The target is the Suppressor of fused-like domain-containing protein from Burkholderia.

Target sequence: MVPEANEAARQAARQAIARHVMTLFDGMPKSRPFTRDARELAVLSVADAPDEEVVSYSTAGLCEVALDTGGFDTRIELCGAMPDDVAHWPEILAAAAFELAAAASPVRPGVVVRDVVARFHPKTTVPHLYLSIPFIWNDGEFPECRVDDTRINWLQCFPVSDDEARLAGELGADGFESRLDEADIDTYDLRRKSL

Starting minibinder sequence: GYSREEIAAVVIRLLPQHEDEVRAWARGEQVLSEEFARDAFEEFRRVRRRYLRSGSPELERSVDFLADALLFYFEDQQRQ

The two are predicted to dock like this:
């Protein structure tokens, strides 16, 4: 095992992620570390992004895991945003990242991480996290971050219901997301109606 | 990345109100303060907006130096 030999590379990636977050969320991040099963990652948060009273979040460290991205040569970080009065979003995002890191399953737009919202919000109508191409920052432009020869791309997490998780599987990402757009769902509302 | 001395030279011109602190930081004598970080981030925003309008390589460099100073601050906070 050579984790110390790669510490400079880990630090360079964490620095690049923090700079990327500063520009895309337009703020200085605060960092919280999370550990599960000897794996460490951080969740970065920026207040009042993309709008007042909303907090934007990004993981930093999931990119260290070679996830199954369906043949795309990229590493992955997660991002998301919630009103500042919604508790536990850093914990939820970290939990999702740890589950993806532990799973052998593909990670791509359209994937659902089950029950991670419900663990912290038992009364939610939208207990799962859906992974999408980021769309709420910078007019939908969420460019990749490059560190040497490593490409890092983000997937945005937002809550979905049981029925919506089923529909995502049936329709595929493009079809499901078209249905959400038509219904103009509120990704910030943990009590919203299901499709 | 840039050395502390290289960062200090550019950042002092952009934020002259913090000159003494930035010089002391560059010499390894102190860490950057939250007051510096707040002012440096506002300058980073301002210079970045100008860069995005013009594409100026000089403004891009200023953005890079401010970002590196802010990353030093960010990393110091993580060690706390």
């Amino acid at each position: 095992m050579v984790p110390e030999a790669n510490e400079a590379a880990r630090q360079a990636a964490r620095q690049a992620i923090a700079r990327h977050v500063m520009t895309l969320f337009d703020g200085m991040p605060k960092s919280r570390p999370f550990t599960r099963d000897a794996r460490e990652l951080a969740v970065l948060s920026v207040a009042d992004a993309p709008d007042e009273e909303v907090v934007s979040y990004s993981t930093a460290g999931l990119c260290e895991v070679a996830l199954d991205t369906g043949g795309f040569d990229t590493r992955i970080e997660l991002c998301g945003a919630m009103p500042d009065d919604v508790a536990h979003w850093p914990e939820i995002l970290a939990a999702a990242a740890f589950e993806l890191a532990a799973a052998a399953s593909p990670v791509r737009p359209g994937v659902v991480v089950r029950d991670v919202v419900a663990r912290f919000h038992p009364k939610t109508t939208v207990p799962h996290l859906y992974l999408s191409i980021p769309f709420i920052w910078n007019d939908g432009e969420f460019p990749e971050c490059r560190v040497d020869d490593t490409r890092i791309n983000w997937l945005q997490c937002f809550p979905v219901s049981d029925d919506e998780a089923r529909l995502a599987g049936e329709l595929g990402a493009d079809g499901f997301e078209s249905r959400l757009d038509e219904a103009d769902i509120d990704t910030y509302d943990l009590r919203r109606k299901s499709l | 990345g840039y050395s502390r001395e290289e960062i200090a030279a550019v950042v002092i011109r952009l934020l002259p109100q913090h000159e003494d602190e930035v010089r002391a930081w560059a010499r390894g004598e102190q860490v950057l303060s939250e007051e510096f970080a707040r002012d440096a981030f506002e300058e980073f925003r301002r210079v970045r907006r100008r860069y995005l309008r013009s594409g100026s390589p000089e403004l891009e460099r200023s953005v890079d130096f401010l970002a590196d100073a802010l990353l030093f601050y960010f990393e110091d906070q993580q060690r706390q």

All structures and binding effects described here are computed predictions that only experiments could confirm.

## Variant 1: R45M, L71F, E75D

Together, R45M, L71F and E75D rank far worse than the starting design, which remains the parent. In the parent, R45 forms a salt bridge with target D26, L71 rests against target Q15 and A18, and E75 hydrogen-bonds to target Q11 and Q15. The variant has no reliable predicted placement, and no mutation can be singled out for blame.

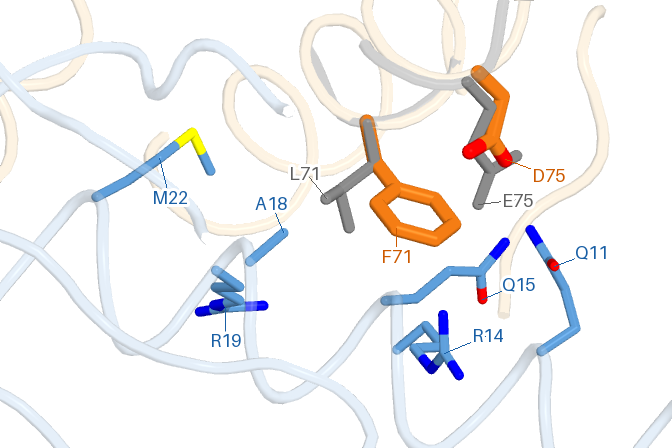
L71F and E75D overlaid on the parent's pose near target Q11, Q15 and A18, with old side chains gray, new ones orange and target residues blue. Each close-up shows one of several predicted models, with close polar atoms joined by dashes; the text goes by what most predictions agree on, which may be fewer bonds.

## Variant 2: E75S

E75S alone is strongly disfavored by the calculation. The serine, on binder helix 4, lacks glutamate's charge and is probably too short to keep its hydrogen bonds to target Q11 and Q15, although no dependable complex emerges to show this.

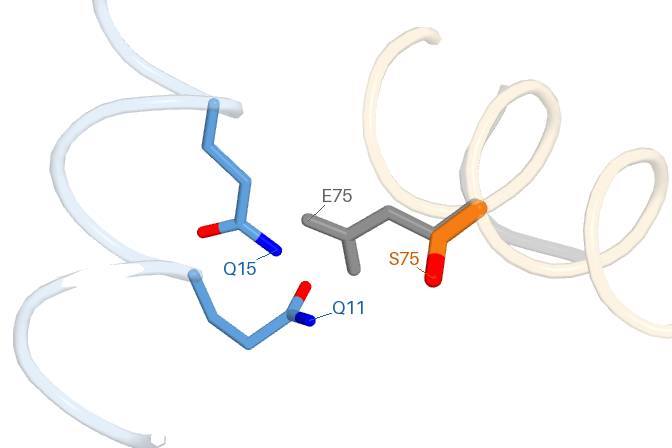
E75S beside target Q11 and Q15.

## Variant 3: F41W, L70F, E75H

Combining F41W, L70F and E75H gives a much worse ranking. The parent's F41, on helix 3, lies against target loop residues D26, G27 and M28, while L70 meets target M22 and M28. Larger side chains might crowd this patch, but the docking is uncertain, and losing E75 could be enough.

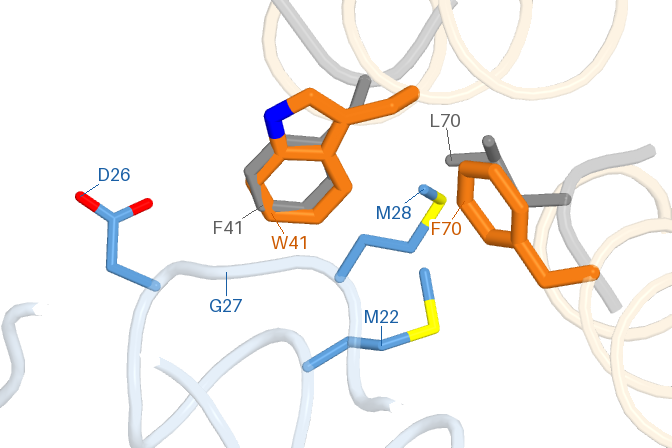
F41W and L70F with target M22, D26, G27 and M28.

## Variant 4: F41S, R45K, F74L

With F41S, R45K and F74L, the design ranks worse. S41 and K45 only graze the target loop, and position 45 loses its salt bridge. Where F74 covers target A18, P29, S31 and L44, L74 just brushes P29. Binder F44 picks up target M22, and binder R48 bonds to target D26 and the T23 backbone, but these gains apparently cannot compensate.

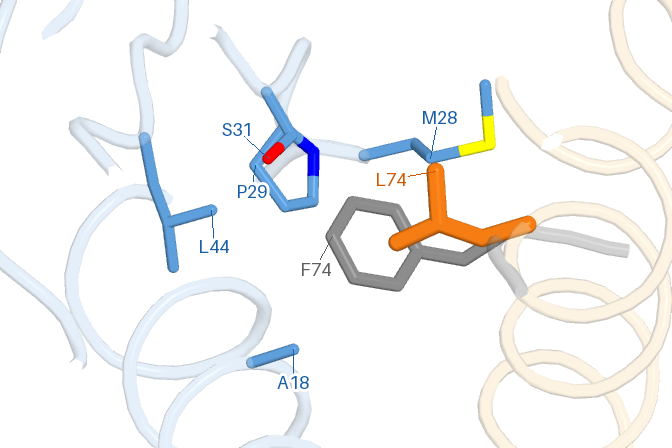
F74L among target A18, M28, P29, S31 and L44.

## Variant 5: F41H, R48V, V63E

The calculation heavily disfavors F41H, R48V and V63E together. They make the ring facing the target loop more polar, shorten the side chain resting on target T23, and add an acid where V63 skims target R19. Without a trustworthy model of the complex, the new contacts are unknown.

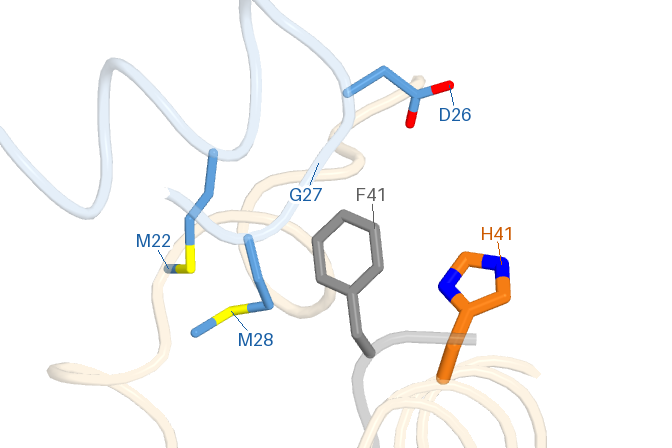
F41H overlaid on the parent's pose, near target M22, D26, G27 and M28.

## Variant 6: F41L

On its own, F41L ranks far worse, and the binder cannot be placed reliably. Leucine is hydrophobic too, so the likely issue is shape: its short, branched side chain may not span target D26, G27 and M28 as phenylalanine does. Serine costs less in variant 4, but other mutations cloud that comparison.

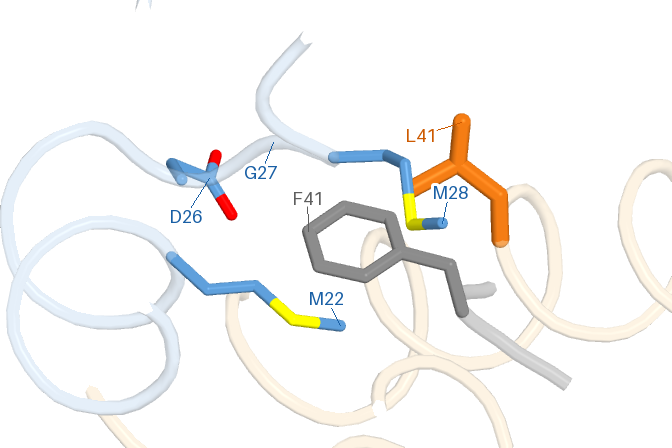
F41L beside target M22, D26, G27 and M28.

## Variant 7: L71M

L71M ranks better, and this variant becomes the parent. Methionine keeps leucine's contacts with Q15 and A18 on the target helix and extends to R19 and M22. Its longer, flexible, unbranched chain probably follows the helix surface more closely. Binder F44 also gains target M22, while contact with target M28 passes from binder F41 to F74.

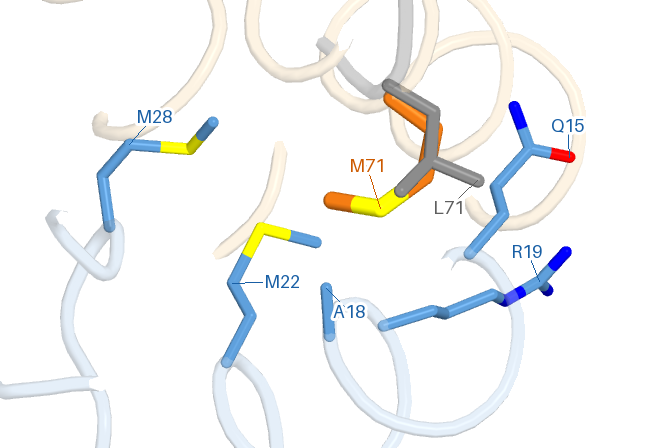
L71M with target Q15, A18, R19, M22 and M28.

## Variant 8: R48G

R48G ranks far below the new parent. Glycine removes the side chain that leans on target T23 and, being a poor helix former, may also loosen binder helix 3. The predicted complex is too uncertain to separate these explanations.

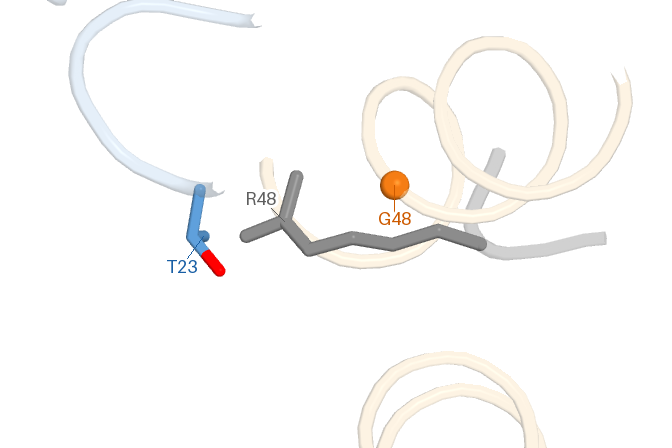
R48G beside target T23.

## Variant 9: M71W, F72M

The pair M71W and F72M is strongly disfavored and yields no credible binding geometry. Binder F72 has no consistent target contact, so suspicion falls on position 71, where a rigid tryptophan may not fit methionine's path along the target helix. Neither mutation is tested alone, however.

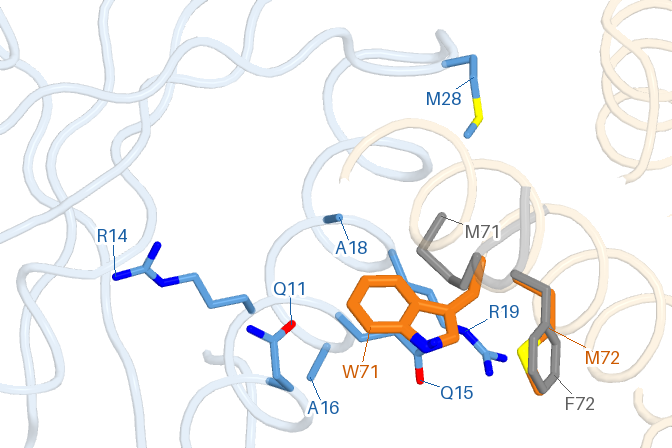
M71W and F72M overlaid on the parent's pose, near target Q15, A18 and R19.

## Variant 10: F74W, E75D

The calculation favors F74W with E75D, and both carry forward. W74 keeps target A18, M28 and P29, trades target S31 and L44 for R14, and hydrogen-bonds to the P29 backbone. Tryptophan's ring NH, which phenylalanine lacks, can donate such a bond, plausibly contributing to the pair's gain. D75 touches target Q15 only lightly, as does E75 in the parent. Binder F41 regains target M28, and binder Q78 loses its packing against target S31.

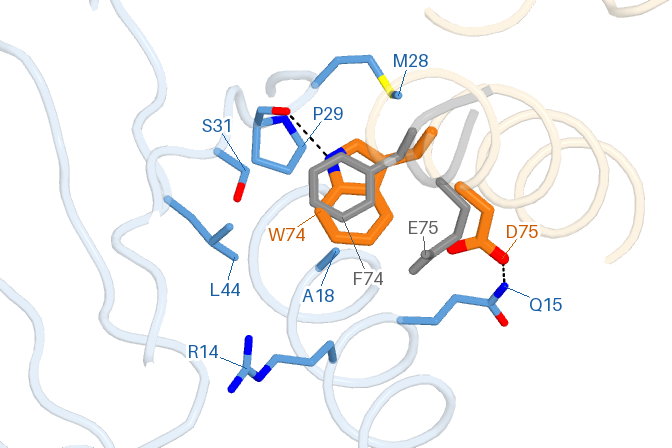
F74W and E75D with target R14, Q15, A18, M28 and P29.

## Variant 11: D75Q

D75Q ranks worse. Aspartate grazes target Q15 and glutamine grazes target Q11 and Q15, so the contacts do not explain the difference. Taken with E75S, the result suggests that negative charge is useful at position 75.

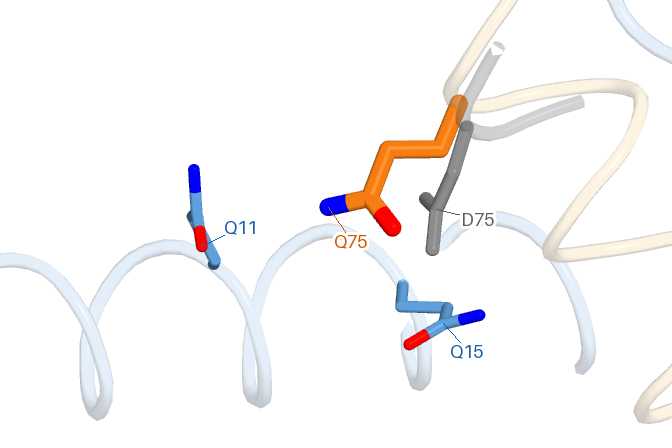
D75Q beside target Q11 and Q15.

## Variant 12: R48Q, A67W

A much worse ranking follows from R48Q and A67W, with no convincing placement on the target. The small binder A67 sits against target R19, where tryptophan may lack room. Replacing R48 may also weaken the contact with target T23.

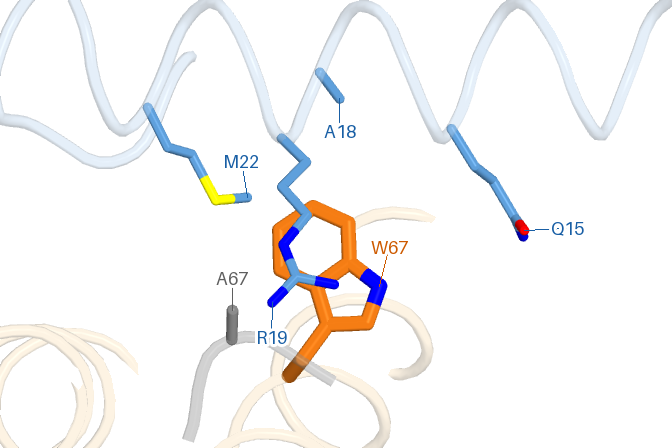
A67W near target Q15, A18, R19 and M22.

## Variant 13: R48S, L70V, W74E

R48S, L70V and W74E together rank far worse. S48 lets go of target T23, though V70 retains target M22 and M28. E74 gives up tryptophan's contacts for target K30 and a hydrogen bond to the S31 backbone. Binder M71 also slips from target Q15 and R19 toward P29. The reduced packing along the target helix probably outweighs what is gained.

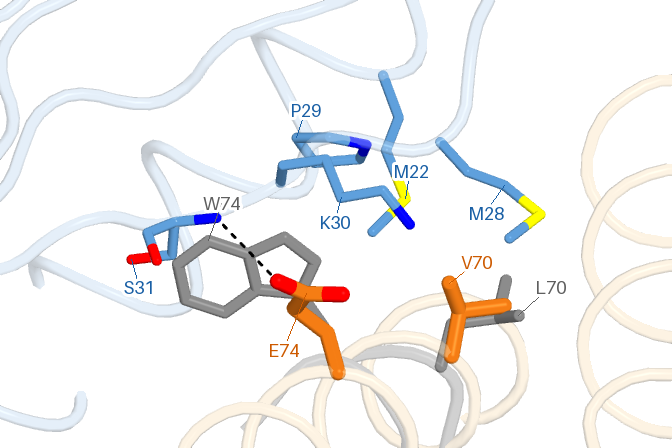
W74E and L70V with the parent overlaid on the variant's pose, near target M22, M28, P29, K30 and S31.

## Variant 14: V10A, F41M, F72D

The variant carrying V10A, F41M and F72D ranks better and becomes the parent. M41 keeps target M22, G27 and M28 but leaves D26, whose backbone now hydrogen-bonds to binder R45. Binder F44 gains target T23 and binder M71 gains target M28, while binder A67 loses target R19.

Methionine may offer reach and flexibility that leucine lacks. Binder positions 10 and 72 make no persistent target contact before or after, but they could act through the fold, so the credit belongs to the set.

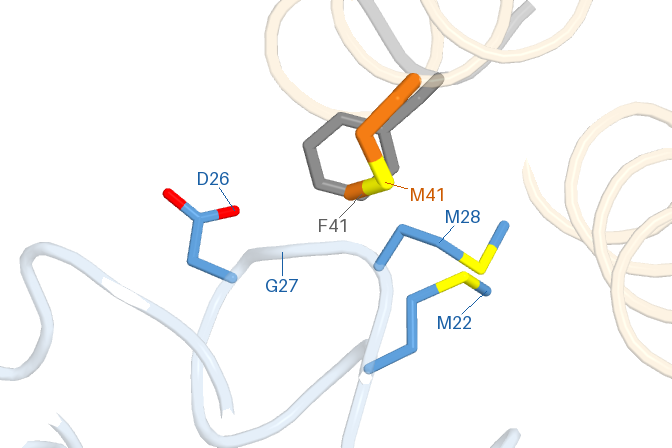
F41M beside target M22, D26, G27 and M28.

## Variant 15: D68W, Y73N, W74I

D68W, Y73N and W74I are heavily disfavored as a group. They remove D68's salt bridge with target R19, a tyrosine that skims target M28, and the ring that hydrogen-bonds to target P29. Any of these could matter, and the complex is too poorly defined to say which.

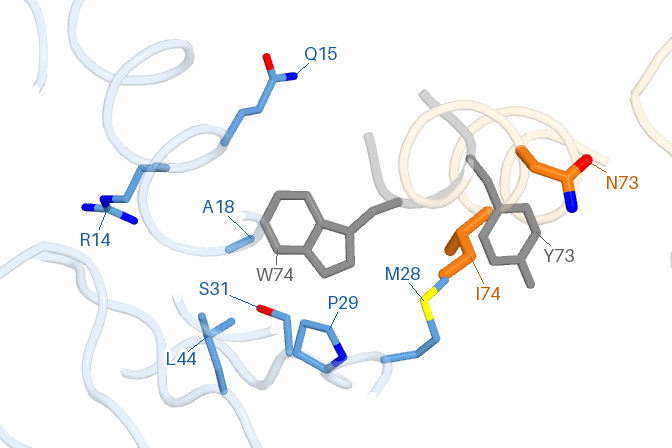
W74I and Y73N near target R14, A18, M28 and P29.

## What the predictions favor

The best design is variant 14, which ranks far better than the start and has a confidently predicted interface. It carries V10A, F41M, L71M, F72D, F74W and E75D.

Final sequence: GYSREEIAAAVIRLLPQHEDEVRAWARGEQVLSEEFARDAMEEFRRVRRRYLRSGSPELERSVDFLADALMDYWDDQQRQ

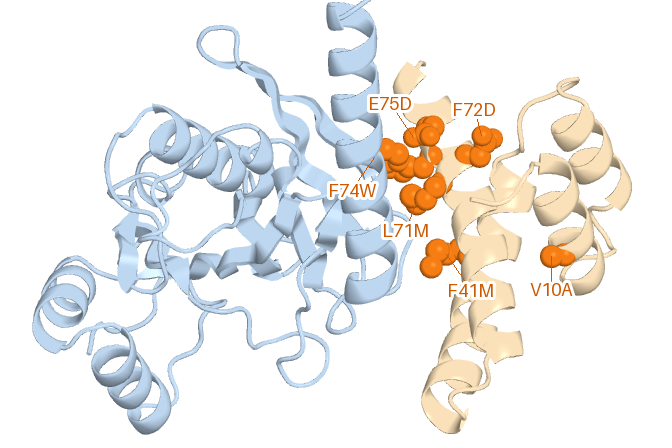
The final complex, with the target pale blue, the binder pale orange and side chains that differ from the start as orange spheres.

The predictions favor a hydrophobic center over target A18, M22 and M28, supplied by binder M41, F44, L70, M71 and W74. Methionine outranks leucine at 71 in a direct comparison. Position 41 accepts methionine or phenylalanine, and position 74 appears to suit a large aromatic, particularly tryptophan with its bond to the target P29 backbone. The evidence for M41 and W74 comes only from combined mutations.

Around this center, the favored design is polar. Binder R45 and R48 reach target D26 and T23, binder D64 and D68 form salt bridges with target R19, and binder Q78 hydrogen-bonds to target S31. An acid is preferred at 75, where aspartate hydrogen-bonds to target Q15 in the final model.

The clearest choices to avoid for predicted binding are leucine at 41, glycine at 48, and serine or glutamine at 75. Bulky aromatics at 67, 68, 70 or 71 and nonaromatic residues at 74 are also disfavored, though each is seen only alongside other mutations.